# Mutating a nanobody against aconitate isomerase

The target is a bacterial aconitate isomerase: MKMLLRSVRLVIWSMAFLALTSLASAAEINVVSSGGFAAAYKALAPEFEKATGNTLKSAWGPSMGDTHNAIPQRLERGEPIDVVIMVGNSLDKLVKEGKVDPSSTVLLARSKIALAVRAGAPAPDIATVDALKQTMLKAKSIAYSDSASGTYIAKVMIPKLGLADALKDKARMIPAEPVGKVVARGEAEIGFQQLSELKPVEGILIVGLIPDAVQEVTLFSAGVVKGAKNPEGAKALLKYLASPQSAKVIDDTGLEAANH

The starting binder is a nanobody, numbered sequentially along its chain: QVQLQESGGGLVQAGGSLRLSCAASGTLDSDYIRGWYRQAPGKERELVAGIRSNGRTVYADSVKGRFTISRDNAKNTVYLQMNSLKPEDTAVYYCAVQNLLIRRGRPLPFYWGQGTQVTVSS

Predicted complex (target, then binder):
């Protein structure tokens, strides 16, 4: 009689433990986001995980280019990814290549480029195109991103302003690091990046947006990867990120949410 | 729309102290930086101190350790405590708010007070 009661208790405990481990087997959603949406994503992720019971496994990388962490490179080598969050025109290329489900794509936010200096440094004038031009000419060093904002600064804005020769030896791309951290250390006098990527950085002053006449609005969009292991969880995440309830959180990171 | 009212300027001897106040009317956005700029005759307007909506502060190198920015959210007011004043601190001090949100069809708005004179005599 005592051995039977002990065996029944062990079985009940084992079944309860197995049931708890089965219920704790949460579905994972693998997400890769570009840096411009990263602050918004990090702010929104905990409530999504709590509300749905899904686990978000997150990685970061630029929307374009050939670096190891770039979203197109991750997909080409077959990394297990359910959701990509990236610059809209790069997402469109992945859709055309058959790598992202075209019915899943959604615009999340609009983004603008800002200029920062080290906190404690004098703030330069950037209110007009001419003021920005003079500020760039006077700066000892200039940093820009390895992504959409830096590509625009280096390949479009600088040449359009006639500054290519003047800035040749003092303007540089910052690989794999937030531009604001380089500026905060004093390793560049001024830095350009998306406002959303500058705002989380300590030790800088955001001087303002660059003037509208030389501004580039960047779209951040998301999509479900073809062959996603958790397509239903991925779709739920996209619906949440694009919802009006997420809009204030997205705005607070220095983006303009697409759906208010 | 935000309106800003400065007070507390005046004439003071070198080594003395002043406290500036800036009351805001209207509704501030959820993310902003409030603070003071100053402009001496013949010079460009420069940041003196700022306090962000999350409470983080920034100071110009020239005022670090001498000036302290603080706020009272209930009164919608920021303060600049200016100690160990020098003749070089003589300027018009402008209260300012920079909105750090992008909204559809709106730039990052910058709002200015009318300014208050601070004069430090030697």
């Amino acid at each position: 009689m005592k051995m039977l009661l002990r065996s029944v208790r062990l079985v009940i405990w084992s079944m309860a433990f197995l049931a708890l481990t089965s219920l704790a087997s949460a579905a994972e959603i693998n997400v890769v986001s570009s840096g411009g949406f990263a602050a918004a994503y990090k702010a929104l992720a905990p409530e999504f995980e709590k509300a749905t019971g899904n686990t978000l496994k997150s990685a970061w990388g630029p929307s374009m280019g050939d670096t190891h962490n770039a979203i197109p490179q991750r997909l080409e080598r077959g990394e297990p990814i359910d959701v990509v969050i990236m610059v809209g025109n790069s997402l469109d290329k992945l859709v055309k290549e058959g790598k992202v489900d075209p019915s899943s794509t959604v615009l999340l936010a609009r983004s603008k480029i800002a200029l920062a200096v080290r906190a404690g440094a004098p703030a330069p004038d950037i209110a007009t195109v001419d003021a920005l031009k003079q500020t760039m000419l006077k700066a000892k060093s200039i940093a820009y991103s390895d992504s959409a904002s830096g590509t625009y600064i280096a390949k479009v804005m600088i040449p359009k302003l006639g500054l290519a020769d003047a800035l040749k030896d003092k303007a540089r791309m910052i690989p794999a690091e937030p531009v604001g951290k380089v500026v905060a250390r004093g390793e560049a006098e001024i830095g350009f990046q998306q406002l959303s990527e500058l705002k989380p950085v300590e030790g800088i002053l955001i001087v303002g947006l660059i003037p509208d006449a030389v501004q580039e609005v960047t779209l951040f969009s998301a999509g479900v990867v073809k062959g996603a292991k958790n397509p239903e969880g991925a779709k739920a995440l996209l619906k949440y990120l694009a919802s009006p309830q997420s809009a204030k959180v997205i705005d607070d990171t220095g983006l303009e949410a697409a759906n208010h | 729309q935000v309106q800003l009212q400065e007070s507390g300027g005046g004439l003071v001897q070198a080594g003395g102290s002043l406290r500036l106040s800036c009351a805001a009317s209207g509704t501030l956005d959820s993310d902003y930086i409030r603070g003071w700029y100053r402009q001496a005759p013949g010079k460009e307007r420069e940041l003196v101190a700022g306090i962000r909506s999350n409470g983080r502060t920034v100071y110009a190198d020239s005022v670090k350790g001498r000036f302290t920015i603080s706020r009272d959210n209930a009164k919608n007011t920021v303060y600049l405590q200016m100690n160990s004043l020098k003749p070089e601190d003589t300027a018009v001090y402008y209260c300012a708010v920079q909105n750090l949100l992008i909204r559809r069809g709106r730039p990052l708005p910058f709002y200015w007070g009318q300014g208050t004179q601070v004069t430090v005599s030697s």

All structures and changes in binding described here are computational predictions that no measurement has confirmed.

## 1. L108H

What happens when the binder's L108, in CDR3, becomes histidine?

L108H is predicted to be very harmful. Leucine rests against the target's L195 and L209, whereas the histidine mutant cannot be placed reliably on the target. A flat, polar ring is probably a poor partner for these hydrophobic side chains. The starting design remains the running best.

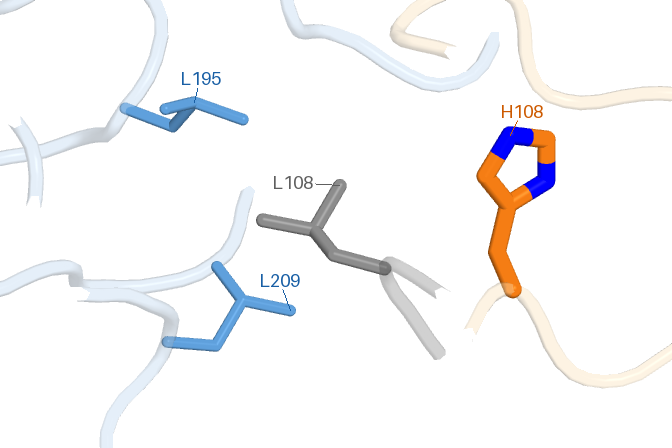
L108H is laid onto the earlier design's pose beside the target's L195 and L209, with the old side chain gray, the new one orange and target residues blue. Here and below, any dashes link polar atoms that lie close in one sampled model; the discussion ignores those that don't recur across predictions.

## 2. R56I

How does the binder fare with isoleucine in place of R56 in CDR2?

The prediction is that R56I is strongly harmful. Arginine lies along the target's E202 and forms a salt bridge with it, and the mutant has no dependable binding pose. Isoleucine is shorter and uncharged, so losing the charge pair is a likely cause. R56 stays.

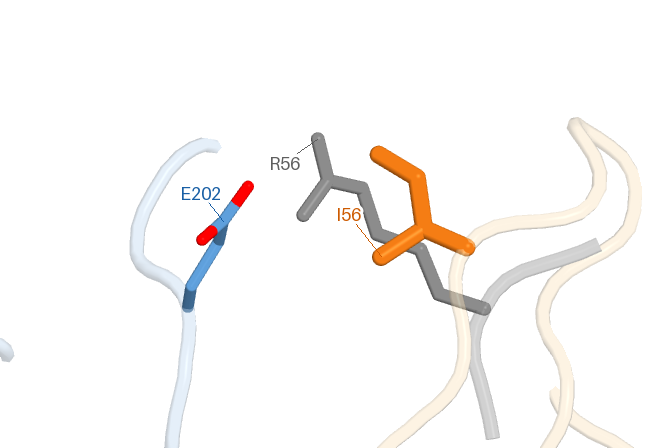
R56I is shown with the target's E202.

## 3. R104P

What does proline do at the binder's R104, in CDR3?

This mutation is predicted to be severely harmful. Arginine only brushes the target's E256, yet with proline the model cannot settle on a complex. So light a contact hardly explains the result. Proline restricts the backbone and lacks an amide hydrogen, which may disturb the shape of the loop. R104 is retained.

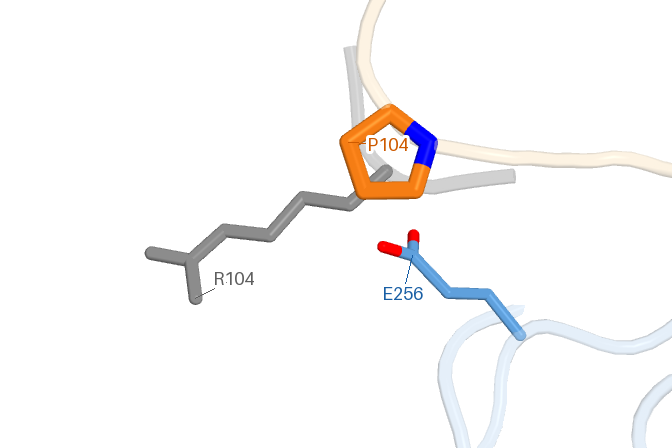
R104P is shown with the target's E256.

## 4. L101I

What follows from exchanging the binder's L101, in CDR3, for isoleucine?

L101I is predicted to be helpful. Both side chains sit against the target's D252, while elsewhere the binder's R52 stops pressing on the target's K199. These contacts do not clearly explain the gain. Isoleucine is the same size as leucine but branches nearer the backbone, which might improve the fit or steady the loop. This mutant becomes the running best, and L101I is carried forward.

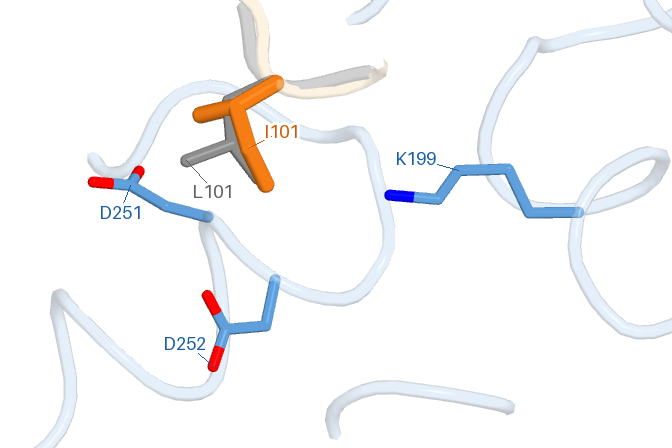
L101I is shown with the target's K199, D251 and D252.

## 5. D31S

What is the effect of serine at the binder's D31, in CDR1?

Compared with the running best, D31S is predicted to be very harmful. Aspartate nestles against the target's K199 and makes a salt bridge with it. Serine still reaches that lysine, but offers only a hydrogen bond. A neutral hydroxyl appears to be a poor substitute for a negative charge here, and D31 stays.

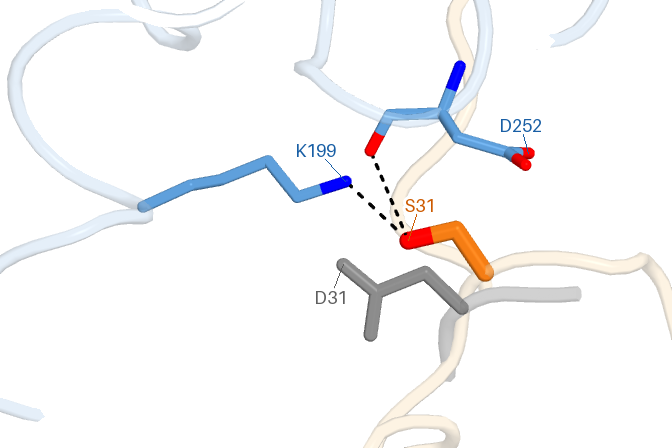
D31S is shown with the target's K199 and D252.

## 6. R52D

What if the binder's R52, in CDR2, becomes aspartate?

The charge reversal is predicted to be highly harmful. Arginine hydrogen-bonds to the backbone of the target's K199, although this puts two positive charges close together. Aspartate might seem a natural partner for the lysine, but the mutant has no trustworthy pose. Its short side chain cannot donate a hydrogen bond to a backbone carbonyl, and that bond may matter more than the repulsion. R52 is kept.

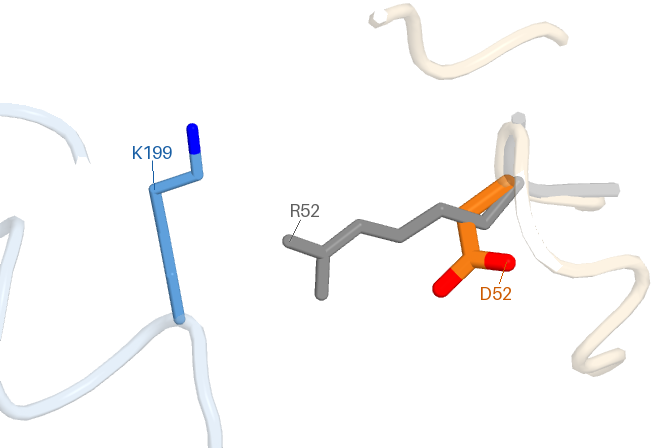
R52D is laid onto the earlier design's pose beside the target's K199.

## 7. P109R

How does arginine compare with the binder's P109, in CDR3?

P109R is predicted to be harmless, leaving the design about level with the running best. Neither residue makes lasting contact with the target, which may be why such a different side chain is tolerated. With no clear gain, the mutation is not carried forward.

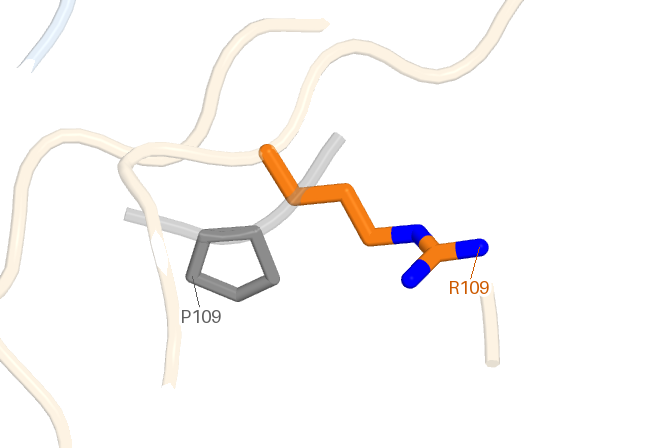
P109R is shown with no target residue close enough to be drawn.

## 8. I101F

What happens when the binder's I101, in CDR3, becomes phenylalanine?

A strongly harmful effect is predicted for I101F. Isoleucine lies against the target's D252, but the phenylalanine mutant cannot be positioned with any certainty. Since leucine and isoleucine are both accommodated, the larger, rigid ring is probably a poor fit against this helix. I101 remains.

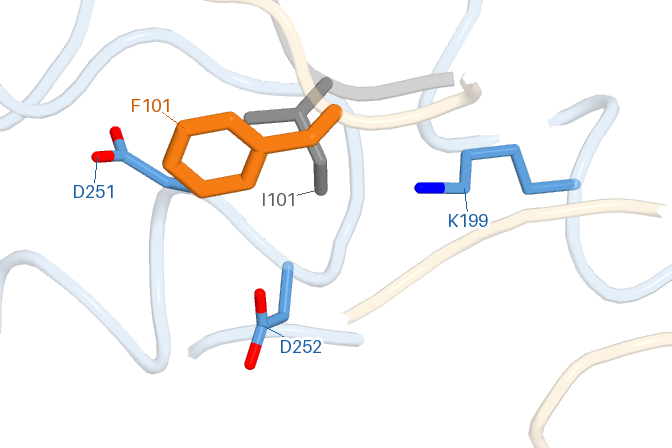
I101F is shown with the target's K199, D251 and D252.

## 9. L108I

How does isoleucine perform in place of the binder's L108?

L108I is predicted to be very harmful. Leucine touches both L195 and L209 of the target, while isoleucine keeps L209 and loses L195. Together with the histidine mutant, this suggests that the site needs both hydrophobicity and leucine's particular reach. The same exchange is predicted to help at position 101, so even a conservative mutation depends on its surroundings. L108 stays.

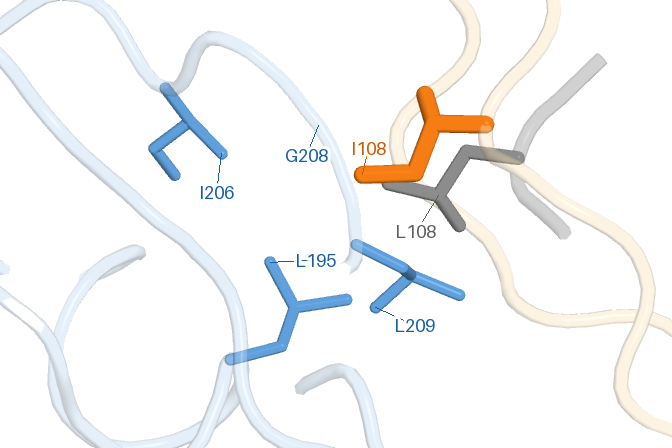
L108I is shown with the target's L195, I206, G208 and L209.

## 10. R52F

What does phenylalanine do at the binder's R52?

It is predicted to be severely harmful. The hydrogen bond to the backbone of the target's K199 disappears, and the ring only grazes the target's I204. The binder's L100 also loses its backbone hydrogen bond to K199.

New contacts form elsewhere: the binder's S30 hydrogen-bonds to the target's K248, and the binder's D31 and Y37 meet the target's D252 and L205, respectively. The interface seems to shift without making up for its weakened hold on K199. R52 is retained.

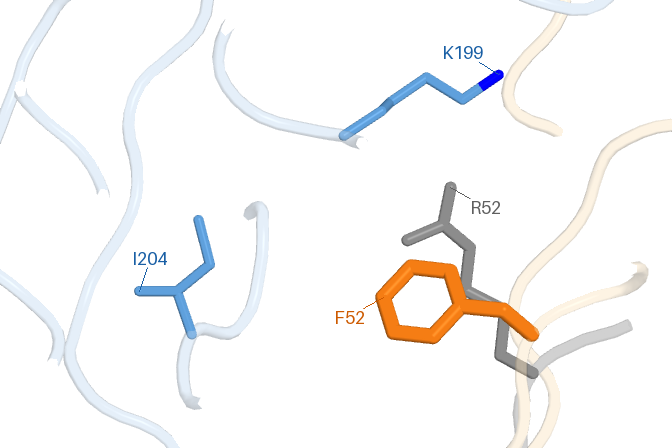
R52F is shown with the target's K199 and I204.

## 11. R103N

What follows from replacing the binder's R103, in CDR3, with asparagine?

The mutation is predicted to be harmless, with little change either way. Both side chains make only glancing contact with the target's E256, so the positive charge seems to contribute little. The running best keeps R103.

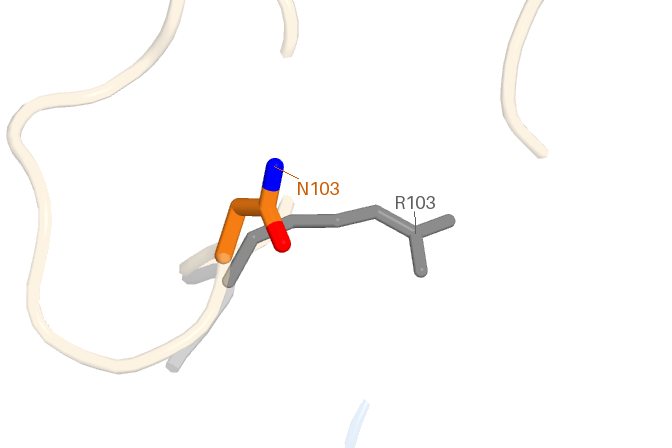
R103N is shown with no target residue close enough to be drawn.

## 12. N99D

What is the effect of aspartate at the binder's N99, in CDR3?

N99D is predicted to be harmless, performing much like the running best. Neither residue engages the target consistently. The side chain keeps nearly the same shape, and its new negative charge has no evident partner on the target. The mutation is not adopted.

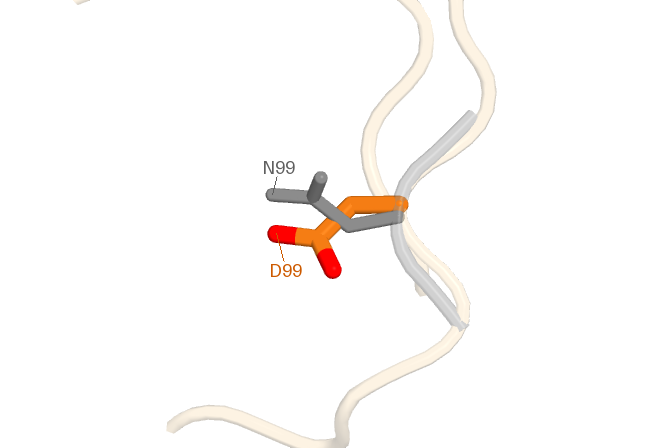
N99D is shown with no target residue close enough to be drawn.

## 13. I33L

What happens when the binder's I33, in CDR1, becomes leucine?

I33L is predicted to be helpful. Isoleucine has no persistent contact with the target, whereas leucine just reaches the target's L205. The binder's R52 also no longer holds its charge close to that of the target's K199. The light hydrophobic contact, reduced repulsion or both could account for the gain. The new running best carries I33L+L101I.

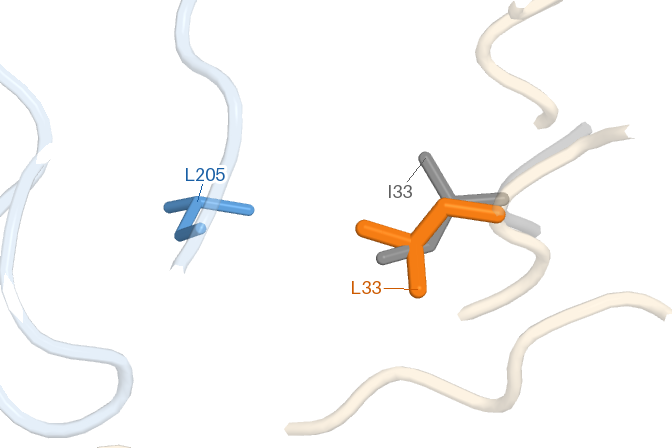
I33L is shown with the target's L205.

## 14. R52Y

How does the binder fare with tyrosine in place of R52?

The prediction for R52Y is a very harmful change. Arginine's hydrogen bond to the backbone of the target's K199 gives way to faint contacts with the target's I204, L205 and I206. The binder's D31 no longer rests against K199, and its L100 loses the backbone hydrogen bond to that lysine.

The binder's R56 gains a hydrogen bond to the backbone of the target's V201 but loses its salt bridge with E202. The binder's R104 also comes near the target's similarly charged R110. Taken together, the aspartate, phenylalanine and tyrosine mutants suggest that arginine's long, hydrogen-donating side chain helps hold the interface in position. R52 stays.

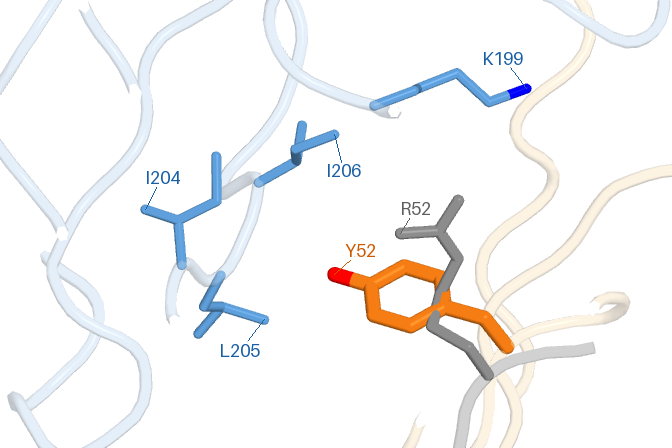
R52Y is shown with the target's K199, I204, L205 and I206.

## 15. Y59G

What does glycine do at the binder's Y59, in CDR2?

Y59G is predicted to be harmless, with no clear gain or loss. The position skims the target's A119 and G120 with or without the ring, suggesting that the side chain adds little there. The running best keeps Y59.

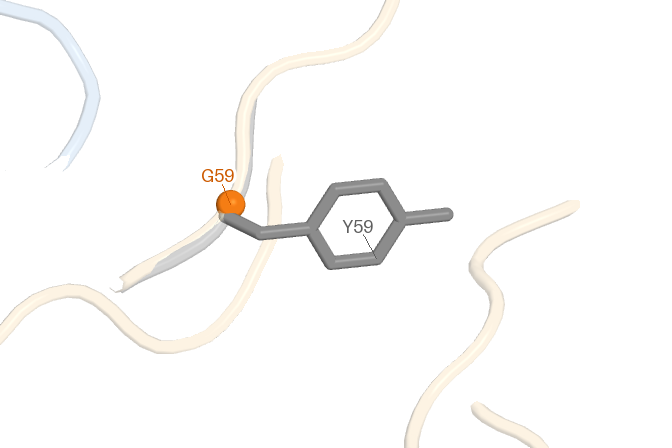
Y59G is shown with no target residue close enough to be drawn.

## What this target wants from a binder

The best design overall carries I33L+L101I and is predicted to bind much better than the start, with a confidently modelled interface.

Its sequence is: QVQLQESGGGLVQAGGSLRLSCAASGTLDSDYLRGWYRQAPGKERELVAGIRSNGRTVYADSVKGRFTISRDNAKNTVYLQMNSLKPEDTAVYYCAVQNLIIRRGRPLPFYWGQGTQVTVSS

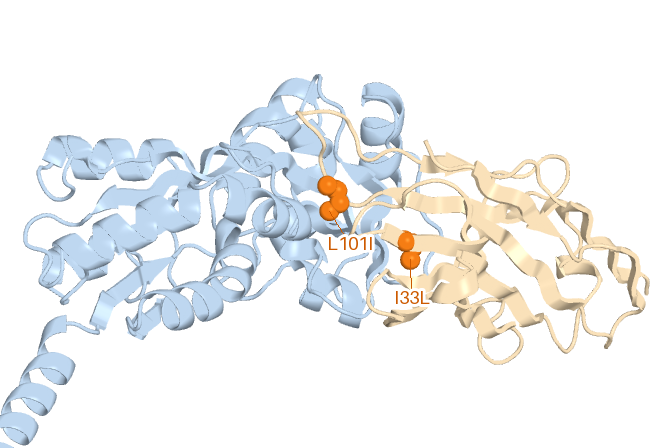
The final complex is shown with the target pale blue, the binder pale orange and the side chains that differ from the start as orange spheres.

The predictions favor a binder that holds the target's K199 through a salt bridge from D31 and hydrogen bonds to the lysine's backbone from R52 and L100. They also favor arginine at binder position 56, paired with the target's E202.

Among hydrophobic side chains, shape matters. The preferred binder residues are leucine at 108, spanning the target's L195 and L209, isoleucine at 101, against the target's D251 and D252, and leucine at 33, near the target's L205. The binder's S30, D61 and I102 also contact the target's D252, R118 and L195, respectively, but no mutant tests their importance.

The predictions argue against removing the charge at binder positions 31 or 56, and against aspartate or aromatic rings at 52, phenylalanine at 101, proline at 104, and histidine or isoleucine at 108. Binder positions 59, 99, 103 and 109 each tolerate the one mutation tried, without a clear predicted benefit.